Designing a minibinder against a phospholipase/carboxylesterase/thioesterase domain-containing protein from the Terrabacteria group

Target sequence: MQFSLQHLSRSPEEASESPPLLILLHGVGSNMYDLFGLAPYLDKRFLILSAQAPNAMQPGSFAWFPILEFQPTDIKIDAEAAEASRLQVIKFIKEAVESYKADPENVYLMGFSQGCIMSMSAMLSEPELLAGVVGMSGRILPEIEPKIADNERLKDFPVLWVHGLNDNVLPISHGRAARDQLTALPVDLTYKEYQMAHEVSGESLHDVAAWLTSQLDDD

Starting binder sequence: MKYEIKTREEFDRVVQRLFREHGVTGIRLIAIAFPVKKARQESEDPTVTLPFKKKDFPSEEMRELLVAFARYLAKKEGVELIINDD

Predicted structure:
């Protein structure tokens, strides 16, 4: 099958006819190889895919959508490109489940920065495609608000959000705004802040890995 | 070994090159740094094995730069590093 996004894959270590699926979405200026480096530390039951964003910036550097003007608290984006990428992530999830014969009841997204934005946008608009989502150091786009699913569709949906207190790219105010917005929805939010910058730390990686394992154990 | 880091200046160049030429961020680097530092905390004679399979990299250059980074960090932490490239 031809896939709509380039990606890397890590097979599960445990044989399964229908493995749980974890899809990694990298941040702006990076590529599918970056977050894929975390795969060895994530639950071995997962089939892990690391998707590459569709918009090339320069060799080895990709984006889900262009940033038109960047101030840490006032970010202007190409909203049409962001919407196109949301639809492309949704399409890729469906392609991956079908082609890899993954368990459609156990699909997770894990996104960093721009990848967190895309993960949240996909989840908030199409929660039935997913069993849970991990957002790392991102934000929720105002543009997704008219597309947010009804409360019944979001009920008890597992969300983990992690964010650095010293994040100079997407300041903690974005994480706290996302926390407040998600708390107003009937999702099952776990929210954690760390002494780190715009990054993943050993502590946050440990907690992300443990949270994902607990989701698979508690199904 | 095509790349061997002996100085802080060489380290900075390798990290800069990984960012600029290969889209590698600190996230990919923490995948190396975290297990090295954890092994140091858990033993007086720590050893860590890191996977560096050729298929997991888009180029031999990126792989070799990351191996160089891993070796430098392990040396600084006093950790024995084993590269698993198969």
């Amino acid at each position: 099958m031809q896939f709509s996004l380039q990606h890397l894959s890590r097979s599960p270590e445990e044989a399964s006819e229908s493995p749980p699926l974890l899809i990694l979405l990298h941040g702006v200026g990076s590529n599918m190889y970056d977050l894929f480096g975390l795969a060895p530390y994530l639950d071995k039951r997962f089939l892990i895919l690391s998707a590459q964003a569709p918009n090339a910036m320069q060799p080895g550097s990709f984006a889900w959508f262009p940033i038109l003007e960047f101030q840490p608290t006032d970010i202007k984006i190409d909203a049409e490109a962001a919407e196109a990428s949301r639809l492309q992530v949704i399409k890729f999830i469906k392609e991956a489940v079908e082609s890899y014969k993954a368990d459609p009841e156990n699909v997770y997204l894990m996104g960093f920065s721009q990848g967190c934005i895309m993960s949240m946008s996909a989840m908030l608009s199409e929660p039935e495609l997913l069993a849970g989502v991990v957002g790392m150091s991102g934000r929720i786009l105002p543009e997704i608000e008219p597309k947010i699913a009804d409360n019944e569709r979001l009920k008890d949906f597992p969300v983990l959000w992690v964010h650095g207190l010293n994040d100079n790219v997407l300041p903690i105010s974005h994480g706290r705004a996302a926390r407040d917005q998600l708390t107003a929805l009937p999702v099952d939010l776990t929210y954690k802040e760390y002494q780190m910058a715009h990054e993943v730390s050993g502590e946050s990686l440990h907690d992300v890995a443990a949270w994902l394992t607990s989701q698979l154990d508690d199904d | 070994m095509k790349y061997e880091i002996k100085t802080r200046e060489e380290f900075d160049r390798v990290v800069q090159r990984l960012f600029r030429e290969h889209g590698v961020t600190g996230i990919r680097l923490i995948a190396i740094a975290f297990p090295v530092k954890k092994a140091r905390q858990e033993s007086e004679d720590p050893t860590v094995t890191l996977p560096f399979k050729k298929k997991d990299f888009p180029s031999e250059e990126m792989r070799e730069l990351l191996v160089a980074f891993a070796r430098y960090l392990a040396k600084k932490e006093g950790v024995e590093l084993i590269i698993n490239d198969d």

All structures here are computer models, and every effect on binding is predicted from them rather than measured.

1. What does P35V+P51V, in helix 2 and strand 1, do to the starting binder? It is predicted to impair binding severely. Binder P35 rests against target Y41, while P51 has no consistent partner. The variant cannot be placed reliably on the target, so its contacts are unknown and neither change can be blamed alone. The starting design remains the parent, the best design so far, on which each trial is built.

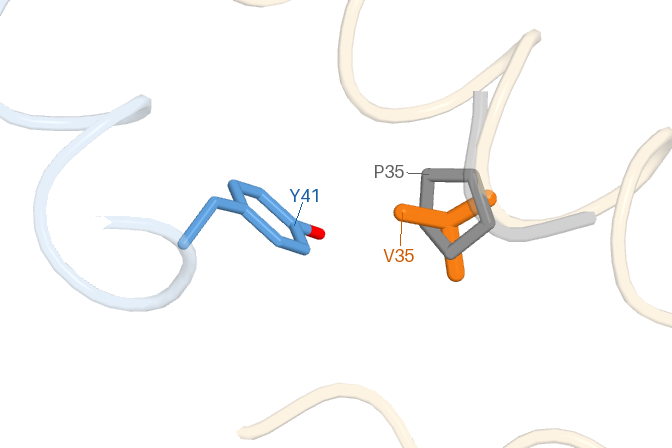
P35V is overlaid on the parent's pose near target Y41, with the old side chain gray, the new one orange and the target blue. Dashes in these pictures mark polar contacts in a single prediction; the description keeps to bonds found in a majority of the models.

2. How does the binder fare with the loop changes T25S+P58F? The pair is predicted to be harmful and is dropped. In the parent, T25 lies against target D34 and hydrogen-bonds to it through both backbone and side chain, while binder P58 leans on target Y33. Serine keeps the hydroxyl but lacks threonine's methyl, which may loosen the fit. The variant's position is uncertain, however, and P58F could be responsible.

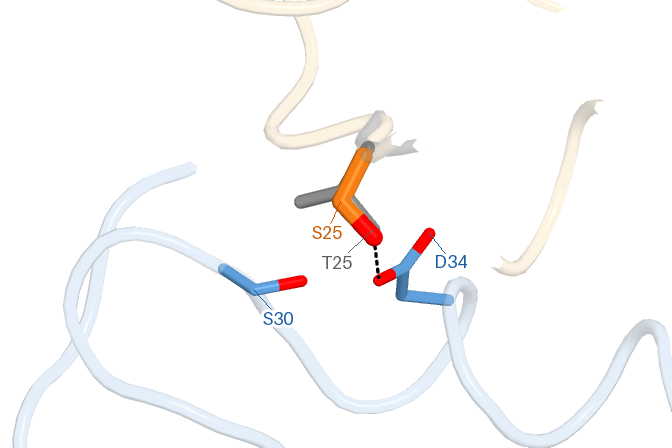
T25S is shown with target S30 and D34.

3. What follows from P35S alone, in helix 2? Binding is predicted to be greatly impaired, and the parent stays. No dependable bound arrangement emerges. Proline's ring offers a nonpolar surface to the aromatic ring of target Y41 and restricts the binder's backbone; a small, polar serine probably serves neither role well.

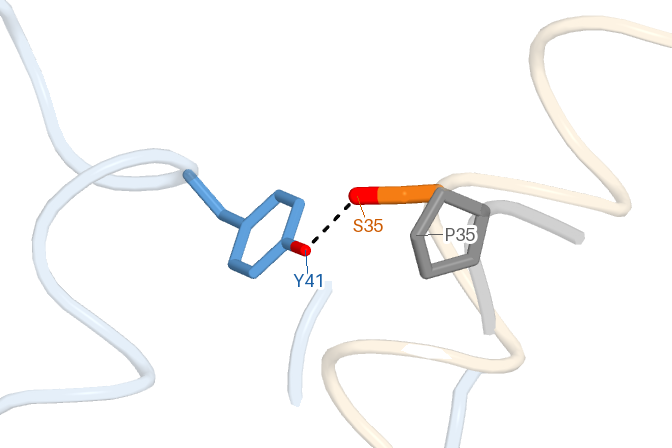
P35S appears beside target Y41.

4. What if H22P+P58L alters helix 1 and a loop together? This is predicted to be very harmful, and neither change is kept. The parent has a backbone hydrogen bond from H22 to target N31, and its P58 meets target Y33. The variant's contacts are unresolved. Proline lacks an amide hydrogen and could distort helix 1, but its effect is not separated from leucine's.

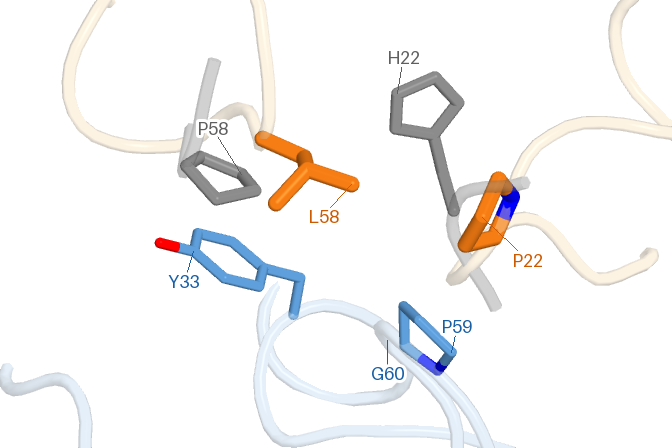
H22P+P58L is drawn with target Y33, P59 and G60.

5. Does the loop change D56L matter? It is predicted to impair binding sharply and is discarded. Binder D56 only grazes target Y33, and the variant has no trustworthy placement, so the contacts do not explain so large a loss. Aspartate may help shape the loop.

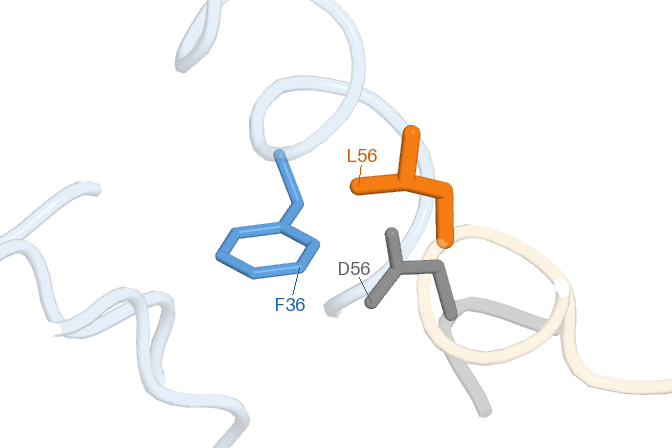
D56L is shown near target F36.

6. What comes of V24T+D56P, both in loops? The combination is predicted to be strongly harmful, leaving the parent in place. Binder V24 and D56 merely brush target D34 and Y33, respectively, and where their replacements sit is unclear. An altered shape in either loop is a possible cause.

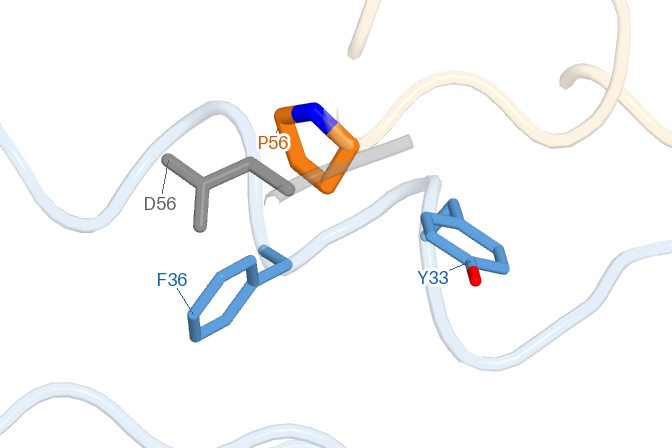
D56P appears with target Y33 and F36.

7. How do the adjacent loop changes V24A+T25S turn out? They are predicted to impair binding and are set aside. Both trim carbon from side chains next to target D34, and the model no longer settles on a binding position. Both trials containing T25S lose ground, which suggests that the methyl matters, though neither isolates it.

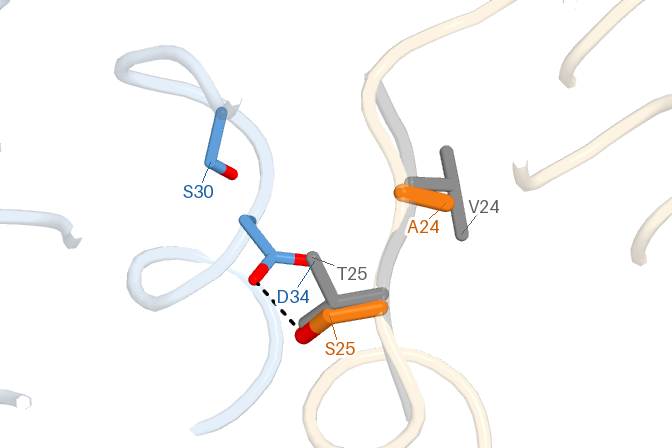
V24A+T25S is drawn with target S30 and D34.

8. What does T25Y do by itself in that loop? It is predicted to be harmful, so threonine stays. The new contacts cannot be established. Tyrosine carries its hydroxyl at the end of a long ring, probably too far out to reproduce threonine's close hydrogen bond to target D34.

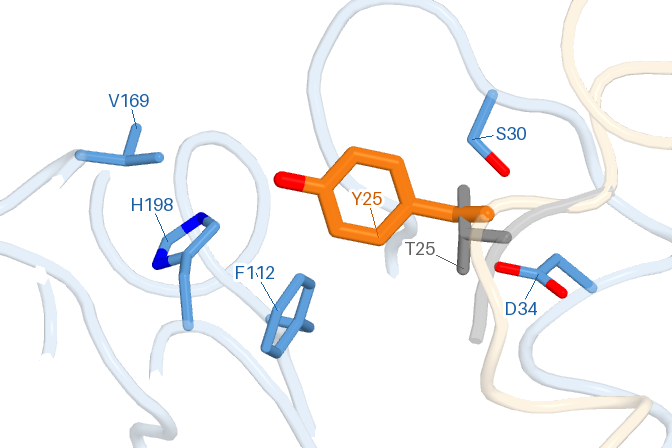
T25Y is shown among target S30, D34, F112, V169 and H198.

9. What is the effect of A31L in helix 2? The change is predicted to be highly harmful and is not retained. Binder A31 nestles against target G37 and makes a backbone hydrogen bond to target Y41. Having no side chain, glycine lets a helix approach closely. Leucine plausibly forces the surfaces apart, although the variant's geometry is too uncertain to confirm this.

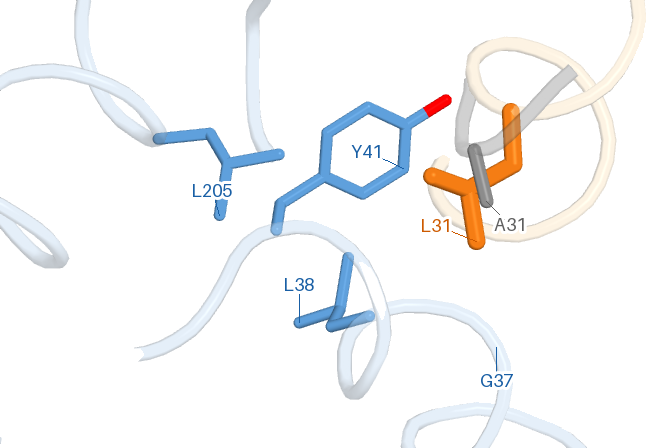
A31L appears with target G37, L38, Y41 and L205.

10. Where does A31W+F57T, in helix 2 and a loop, lead? Binding is predicted to be badly impaired, and the parent stands. No reliable complex results. Tryptophan may crowd target G37, as suspected for leucine, but replacing binder F57, which skims target Y33, could also contribute.

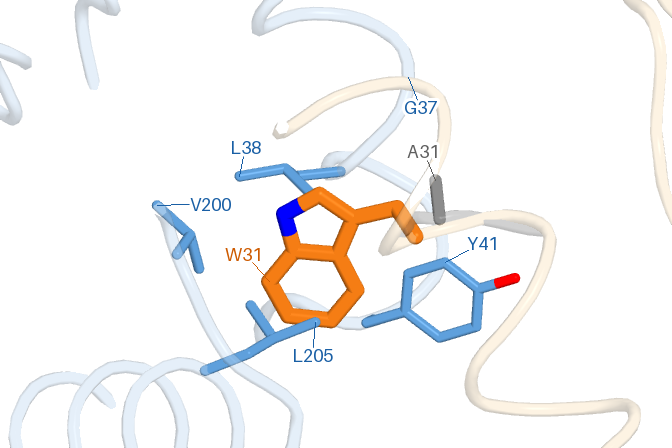
A31W is overlaid on the parent's pose with target G37, L38, Y41, V200 and L205.

11. What happens with the loop change P58M? It is predicted to improve binding, and the variant becomes the parent. Binder M58 keeps proline's contact with target Y33 and also reaches target G60. Elsewhere, binder R28 gains a hydrogen bond to the backbone of target Y33. Flexible, nonpolar methionine may mould itself to this surface. Phenylalanine and leucine came only with other changes, so their own merits here are unknown.

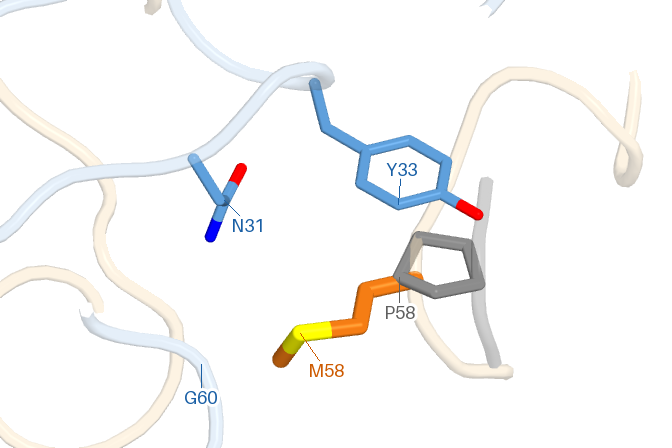
P58M is drawn with target N31, Y33 and G60.

12. How does F57M, one position earlier, compare? This change is predicted to be harmful, and F57 is kept. Either side chain makes only glancing contact with target Y33, so the interface offers no explanation. The aromatic ring may support the binder's own loop.

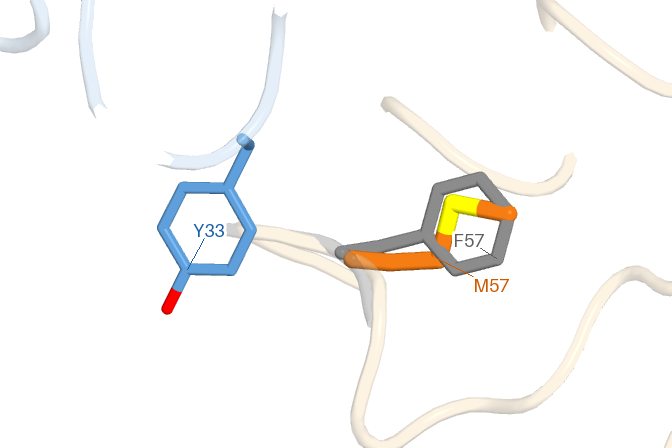
F57M is shown beside target Y33.

13. What results from R20D+K55E, in helix 1 and a loop? Together they are predicted to be helpful, and both join the parent. Binder D20 brushes target Q58, where R20 had no regular contact. Binder E55 keeps lysine's faint contacts with target L8 and Y33 but not S9. Such small shifts hardly account for the gain. Swapping two positive charges for negative ones may suit the target electrostatically, but neither swap is tested alone.

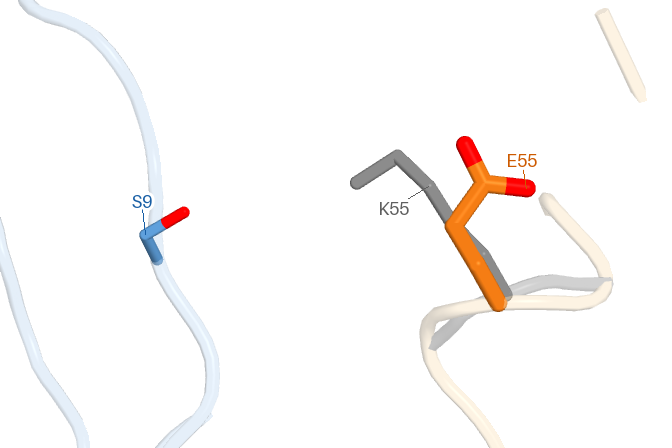
K55E appears near target S9.

14. What does G23A+I30L, in a loop and helix 2, bring? The pair is predicted to improve binding and is carried forward. Whereas binder I30 only grazes target L38, V200 and G202, L30 sits firmly against target V200, S201 and L205. Binder F34 gains contact with target L205 too. Binder A23 lightly touches the area around target S30, and the backbone hydrogen bonds from binder G23 to target S30 and binder H22 to target N31 disappear. Better nonpolar packing may outweigh those losses, though the credit cannot be divided between the changes.

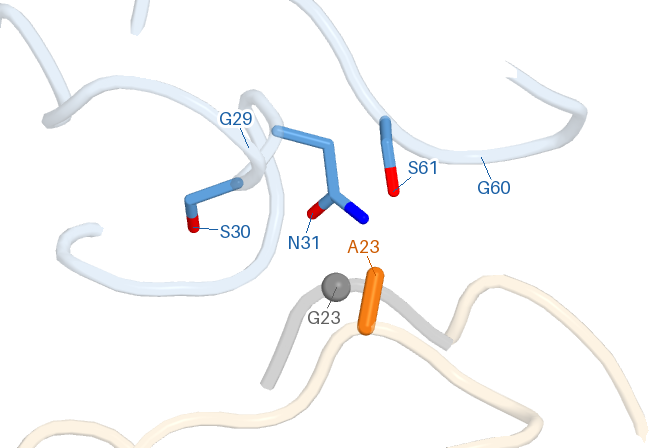
G23A is drawn with target G29, S30, N31, G60 and S61.

15. How does helix 2 respond to L30V? Binding is predicted to be impaired, so the parent keeps leucine. Binder V30 just reaches target V200 and S201 and misses L205, while binder F34 loses its packing against target Y41. Valine is shorter than leucine and, like isoleucine, branches next to the backbone, so leucine's more distant branch probably fills this patch better.

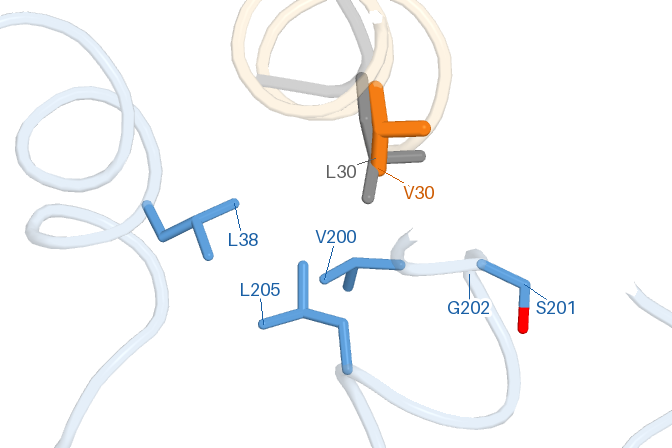
L30V is shown with target L38, V200, S201, G202 and L205.

The best design comes from trial 14 and carries R20D+G23A+I30L+K55E+P58M. It is predicted to bind far better than the starting design, with a confidently modelled interface.

Final binder sequence: MKYEIKTREEFDRVVQRLFDEHAVTGIRLLAIAFPVKKARQESEDPTVTLPFKKEDFMSEEMRELLVAFARYLAKKEGVELIINDD

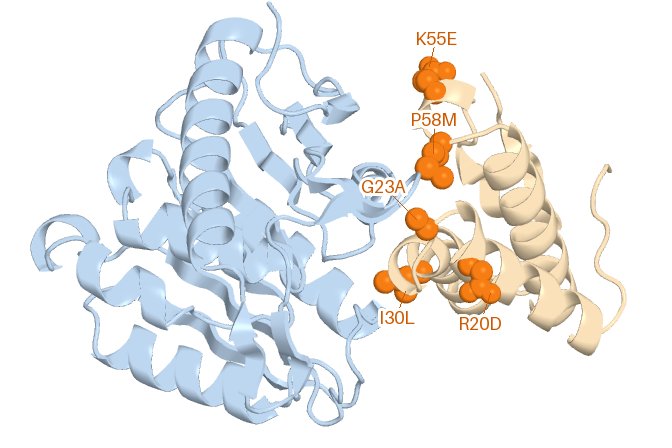
The whole final complex shows the target in pale blue and the binder in pale orange, with side chains that differ from the start as orange spheres.

The predictions favor a binder whose helix 2 presents a closely fitted, mostly nonpolar face. That means leucine at 30 against target V200, S201 and L205, a small alanine at 31 over target G37, and proline at 35 on target Y41. Three binder residues that are never varied complete this face: I27 against target L35, L38, F112 and V200; R28 against target Y33, D34 and G37; and F34 against target Y41, G202 and L205.

In the binder's loops, they favor threonine at 25 to hydrogen-bond with target D34, and methionine at 58 to cover target Y33. Binder D56 and F57 are best retained, and in the final model D56 rests on target F36 while binder P51 meets target P40. Acidic residues at binder positions 20 and 55 are favored as a pair, and alanine at 23 is supported only alongside L30. The predictions argue against bulk at binder positions 25 and 31, valine at 30, serine at 35, and assuming that a residue with little target contact is free to change.